Redesigning a nanobody against a SecDF P1 head subdomain

The target is the SecDF P1 head subdomain domain-containing protein from Pontibacter: MKSVLTIVLFLLSYSETIAQEKLQTGQYLFSETGTAIVRLKGTDEVFSVNPEPVLTIQDFEEAIVGYAQAPKGRSRVLLIKLSPEGQRKFREFTLQNIGKMSGTVISGELYTAIEIMTMVDIQYLEIRMPGTKRSTKQLVNDLNAEIARNNK

The starting nanobody, numbered sequentially like the target: QVQLQESGGGTVQPGGSLKLSCSAAPEILTDSTVLGWFRQAPGQEREFVAGINWGNGKTYYADSVKGRFTISRDNAMNAVYLQMNSVKAEDTAVYYCAASLGGYFTSLASYWDYWGQGTQVTVSS

Modelled complex:
């Protein structure tokens, strides 16, 4: 506990010394040596991430509302469709980084934090937690606007 | 059809031990599956307790149970177990077996696809 707190405080101090830009929308690898510090939305958990994204907004084709099984029926989730190249990158990324943490950033905010267990070959990234100030539909709309601005 | 079924709940004295079992339908057991345990005390949200990668046996524990609880699997029986030792009053909860099939691990309950009906554990002083 003290060791983890000390490392987090050191990284936060290091971050304050080095100018840090807001992370672009994309997929990121977590790393103890990562220079970007982000908080998982809706929690107090803070992570160090490699600021070079493994997927960028150019790899996202669209966002849609999806549904996932939940204890109380079905809940709305954000689905991010990957381009064919994005899907290839993600499959290779997950294969090469088994045992490491990864997460999705949308407009500077971290929305997922997962440990990679196996190669994952999927067309859609799935975000299952948007019970915040914004509805899932609003997040989908905002992300699609960002995709449109950046994938001309 | 039932994919996960818990057993082994009951009453235990502080400092005692209890073993929970969960049998899983074989169709949900792959190299991409994590089986695990969550618990929910009255007035609380479900919290992660322990998980195990079905494919390679890697285990995961909440800080509150590390060193006291042990998760294990039995591939032949399609089962996972939670050995609860040195139990405390704060371990009183309904314990749920759960499965996540996406090829990743997270302690966030919303990412778990299948859930058992739960089994009550009561630590009485």
């Amino acid at each position: 506990m003290k060791s983890v707190l000390t490392i987090v405080l050191f990284l936060l101090s290091y971050s304050e010394t080095i100018a840090q830009e807001k992370l672009q929308t994309g997929q990121y690898l977590f790393s103890e040596t990562g220079t970007a510090i982000v908080r998982l939305k809706g929690t107090d958990e803070v992570f160090s991430v490699n600021p070079e994204p493994v997927l960028t907004i150019q790899d996202f084709e669209e966002a849609i509302v999806g549904y996932a099984q939940a204890p109380k029926g079905r809940s709305r989730v954000l689905l991010i469709k990957l381009s064919p190249e994005g899907q290839r990158k993600f499959r290779e990324f997950t294969l090469q980084n088994i045992g490491k943490m990864s997460g999705t950033v949308i407009s500077g905010e971290l929305y997922t934090a997962i440990e990679i267990m196996t190669m994952v070959d999927i067309q859609y990234l799935e975000i299952r937690m948007p019970g915040t100030k914004r509805s899932t539909k609003q997040l989908v709309n905002d992300l699609n606007a960002e995709i449109a601005r950046n994938n001309k | 059809q039932v994919q996960l079924q818990e057993s082994g709940g009951g009453t235990v004295q502080p400092g005692g031990s209890l073993k929970l079992s969960c049998s899983a339908a074989p169709e949900i057991l792959t190299d991409s599956t994590v089986l695990g345990w969550f618990r929910q005390a009255p007035g609380q949200e479900r919290e992660f307790v322990a998980g195990i990668n079905w494919g390679n046996g890697k285990t995961y524990y909440a800080d509150s149970v590390k060193g006291r609880f042990t998760i294990s699997r039995d591939n032949a029986m399609n089962a996972v177990y939670l050995q609860m030792n040195s139990v405390k009053a704060e371990d009183t909860a309904v314990y749920y077996c759960a499965a996540s099939l996406g090829g990743y691990f997270t302690s966030l309950a919303s990412y778990w696809d299948y859930w058992g009906q739960g089994t009550q554990v009561t630590v009485s002083s």

Nothing here is measured; every structure and every effect on binding is a model's prediction.

Round 1. We begin with T106V+S110D in the binder's CDR3. Thr106 rests against target Ile114, and Ser110 hydrogen-bonds to target Arg128 through both backbone and side chain. With these swaps in place, predicted binding is far worse. Val106 still meets Ile114, but Asp110 keeps only the backbone bond, perhaps because aspartate cannot donate a hydrogen bond as serine does.

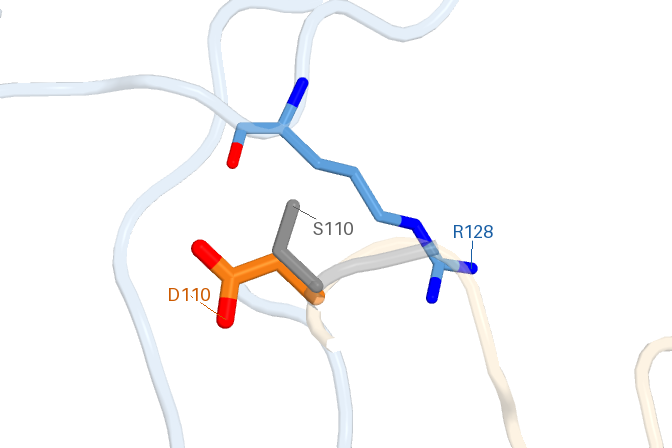
S110D beside target Arg128, with the old side chain gray, the new one orange and target residues blue. Dashes in these pictures mark polar contacts in a single prediction; the text follows the consensus of the predictions, so the two can differ.

Round 2. Next is G102E+G103S. Gly102 grazes target Val120, while Gly103 pairs backbone to backbone with target Met117 and Thr118. As a result of these swaps, much predicted affinity is lost. No reliable pose emerges, though such close backbone pairing may leave little room for a side chain at 103.

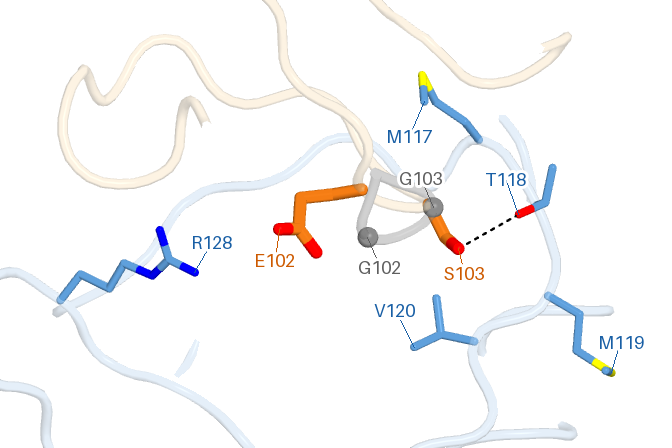
G102E+G103S near target Met117, Thr118 and Val120.

Round 3. Y60L+G103L changes that glycine again, along with CDR2's Tyr60, which lies against target Glu115 and hydrogen-bonds to it. The mutant's modelled binding is greatly diminished. Its placement is uncertain, but leucine lacks tyrosine's hydroxyl and could crowd the backbone at 103. The starting design remains the current lead.

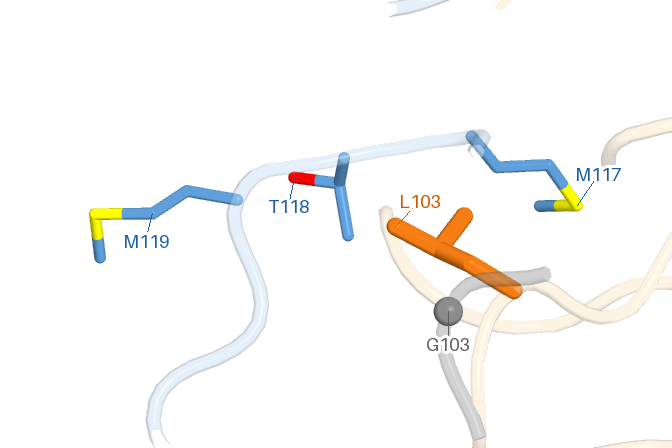
G103L laid onto the earlier design's pose, near target Met117 and Thr118.

Round 4. Now consider S32G+G102R. Ser32, in CDR1, brushes target Met117 and Thr118, and Gly102 has its faint contact with target Val120. With this pair in place, the binder is expected to bind better, and becomes the current lead. Gly32 stays peripheral, while Arg102 forms a salt bridge with target Glu126. That bridge plausibly helps, although Arg102 also approaches the positive target Arg128, and binder Asp113 loses its bridge to that residue.

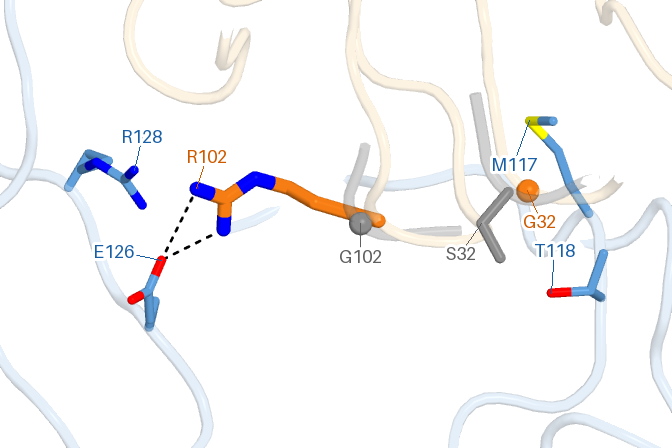
S32G+G102R with target Met117, Thr118, Glu126 and Arg128.

Round 5. On this lead we try N53D+F105I. Asn53, in CDR2, leans on target Met117, and Phe105 bonds backbone to backbone with target Glu115. Predicted affinity drops sharply. There is no dependable pose to inspect, but a new negative charge near Glu115, or a branched side chain disturbing the paired backbone, could be responsible.

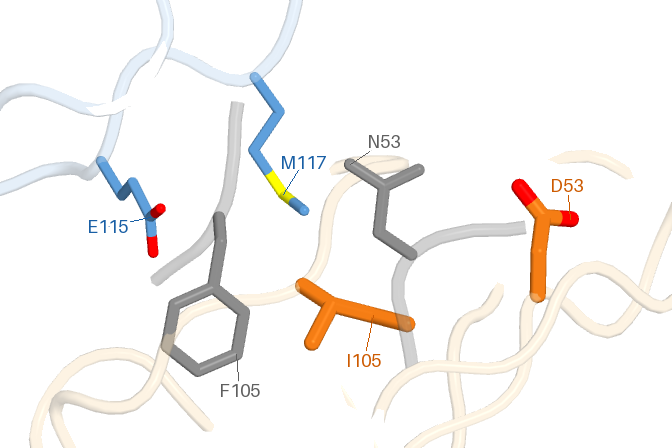
N53D+F105I near target Glu115 and Met117.

Round 6. T33I+S110D+Y111E alters Thr33, which just reaches target Met117, and Ser110 and Tyr111, which both hydrogen-bond to and press against target Arg128. The mutant's computed binding is much diminished, and the model cannot place it confidently. Acids beside an arginine sound attractive, but these may sacrifice packing and hydrogen bonding that charge cannot replace.

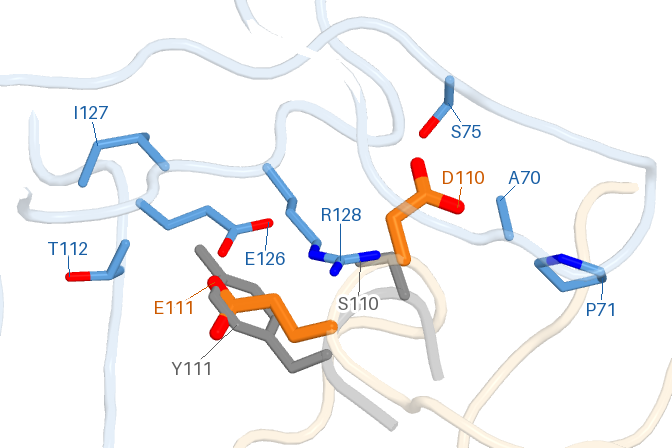
S110D+Y111E near target Glu126, Ile127 and Arg128.

Round 7. In V34A+R102K+S110N, the outgoing Val34 contacts target Met117, Arg102 bridges to target Glu126, and Ser110 holds target Arg128. With these three in place, predicted binding improves, giving a new current lead. Each replacement keeps its predecessor's contacts, and binder Asp113 regains its salt bridge with Arg128. The gain may come from a subtle settling of CDR3 that restores this bridge.

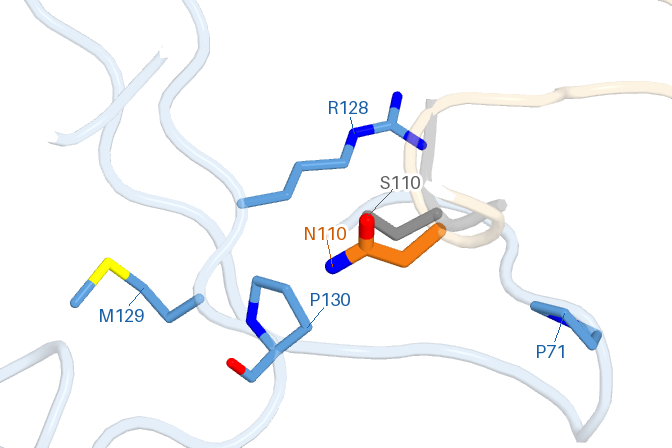
S110N beside target Arg128, Met129 and Pro130.

Round 8. Next comes A34Q+Y104G, where Ala34 sits against target Met117 and Tyr104 against target Ile114. As a result of these swaps, expected affinity falls steeply. No pose is trustworthy, but glycine removes a whole ring from a hydrophobic contact, and glutamine may be too long and polar beside the methionine.

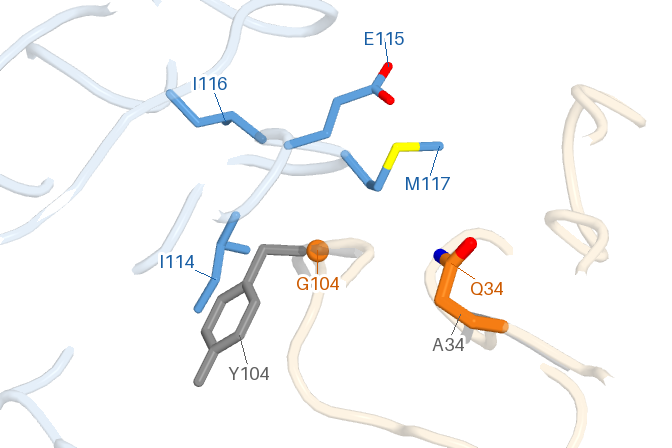
A34Q+Y104G near target Ile114 and Met117.

Round 9. A34V+N110S restores two starting residues while keeping Lys102. Ala34 touches target Met117, and Asn110 lies against target Arg128, bonding to it through its backbone. The mutant's predicted binding is diminished. The direct contacts survive, but binder Asp113 again loses its bridge to Arg128. So Lys102 alone appears insufficient, and Ala34, Asn110 or both contribute.

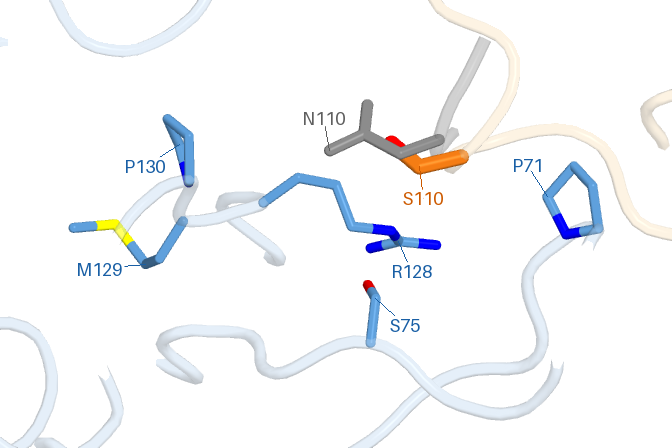
N110S near target Pro71, Arg128 and Pro130.

Round 10. We turn to T33Y+F105L+D113E. Thr33 skims target Met117, Phe105 packs against it while pairing with target Glu115, and Asp113 bridges to target Arg128. With these in place, the binder is predicted to bind far worse. Without a credible pose, we can only suspect added bulk at 33, the missing ring at 105 or the longer acid at 113.

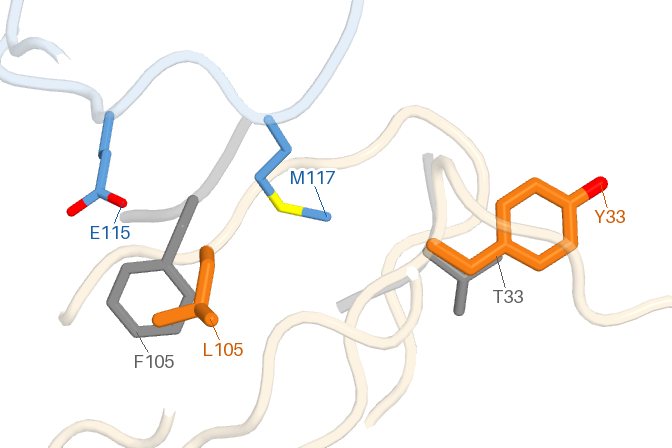
T33Y+F105L laid onto the earlier design's pose, near target Glu115 and Met117.

Round 11. G32L+T33Y+N53I changes three residues around target Met117: Gly32 and Thr33 touch it lightly, and Asn53 packs against it. Modelled affinity suffers a large loss, and the binder's position is unresolved. Methionine generally welcomes hydrophobic neighbours, but three bulkier ones may overfill this space. The design from round 7 remains the current lead.

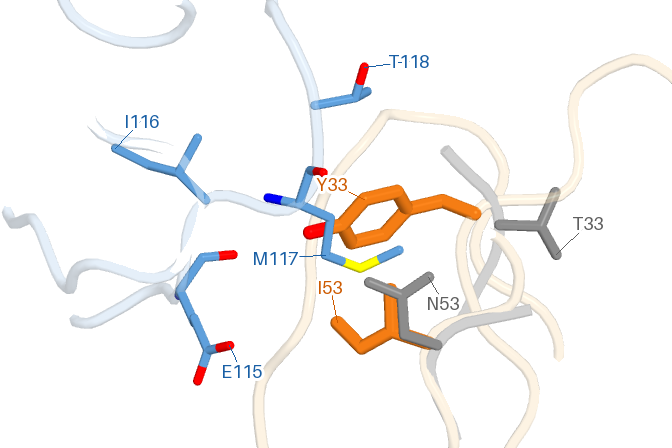
T33Y+N53I laid onto the earlier design's pose, near target Met117 and Thr118.

Round 12. Now take L101R+N110L. Leu101 has no consistent target contact, while Asn110 has its backbone bond and packing with target Arg128. The mutant's predicted binding is enhanced, and it becomes the current lead. Leu110 keeps both interactions and extends onto target Met129 and Pro130. That broader nonpolar contact is the likely benefit, though Arg101, which finds no steady partner, could contribute indirectly.

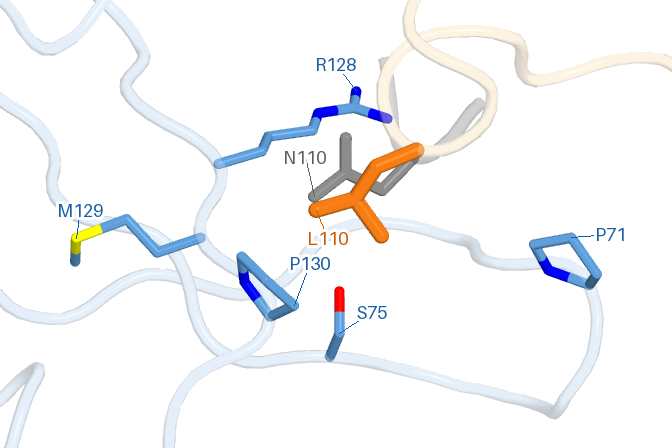
N110L beside target Arg128, Met129 and Pro130.

Round 13. Y104G+L110D+Y111H replaces Tyr104 on target Ile114, Leu110 across target Arg128 to Pro130, and Tyr111, which packs against Arg128 and bonds to its backbone. With these swaps in place, expected binding is far weaker. Gly104 only brushes the target, Asp110 retains just its backbone bond, and His111 packs without hydrogen-bonding. Binder Thr106 moves closer to Ile114, apparently too little to offset these losses.

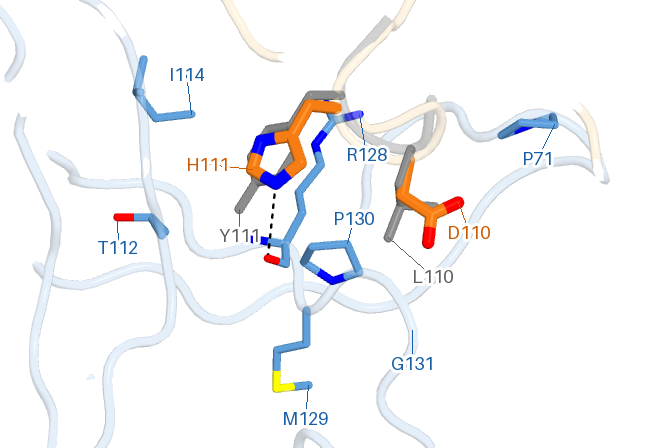
L110D+Y111H near target Arg128, Met129 and Pro130.

Round 14. In G103L+T106W+D113W, we replace Gly103, paired with target Met117 and Thr118; Thr106, grazing target Ala113 and Ile114; and Asp113, bridged to target Arg128. As a result, much computed affinity is lost. No convincing pose appears. The added bulk may obstruct backbone pairing, and tryptophan cannot make the salt bridge.

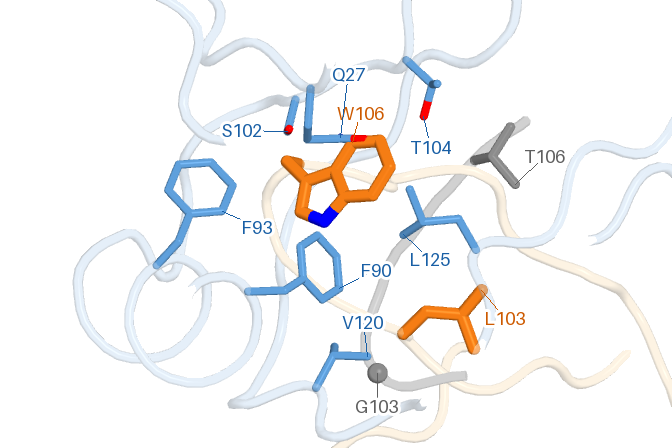
G103L+T106W laid onto the earlier design's pose, with target residues including Phe90, Phe93 and Val120.

Round 15. L110M+D113Y exchanges the leucine spanning target Arg128 to Pro130 and the aspartate bridging to Arg128. The mutant's predicted binding is greatly diminished. Met110 loses target Met129. Tyr113 packs against target Ala68, Gln69 and Arg128 and hydrogen-bonds to Glu126 and Arg128, while binder Lys102 no longer sits close to Arg128. These apparent gains seem not to repay the lost salt bridge and leucine's fit.

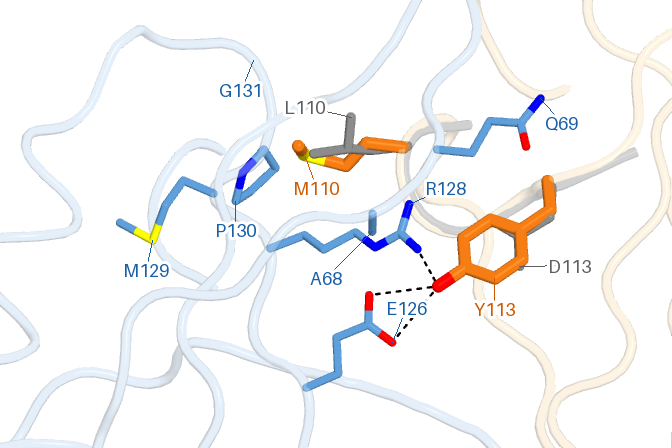
L110M+D113Y with target Gln69, Glu126, Arg128 and Pro130.

The best design comes from round 12, carries S32G+V34A+L101R+G102K+S110L, and is predicted to bind far better than the start, with a confidently modelled interface: QVQLQESGGGTVQPGGSLKLSCSAAPEILTDGTALGWFRQAPGQEREFVAGINWGNGKTYYADSVKGRFTISRDNAMNAVYLQMNSVKAEDTAVYYCAASRKGYFTSLALYWDYWGQGTQVTVSS

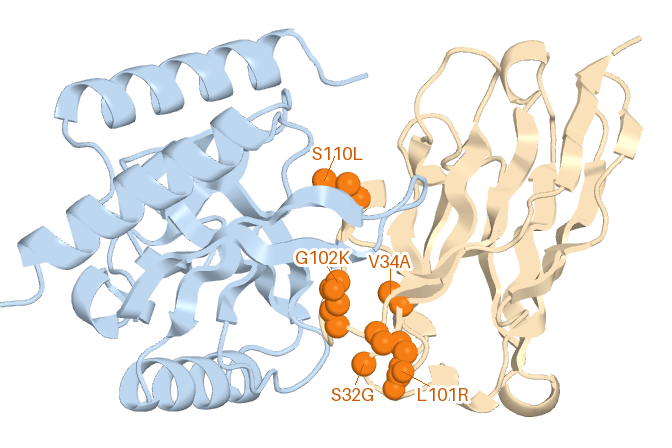
The final complex, target pale blue and binder pale orange, with side chains that differ from the start as orange spheres.

What does this target want? The predictions favor a CDR3 whose backbone pairs with target Glu115, Met117 and Thr118, using glycine at 103 and phenylalanine at 105, while Tyr104 covers target Ile114. They favor a positive side chain at 102 for target Glu126. Around target Arg128, they favor Asp113 for charge, Tyr111 for packing and hydrogen bonding, and Leu110 to reach target Met129 and Pro130. The binder's Lys58 and Tyr60 hold target Glu115, its Ala34 and Asn53 flank target Met117, and its framework Arg46 and Trp115 rest on target Pro71.

The predictions disfavor aspartate at 110, a side chain at 103, bulk around target Met117, and loss of the rings at 104, 105 and 111 or the aspartate at 113. Because swaps always came in groups, these preferences are inferences from recurring patterns.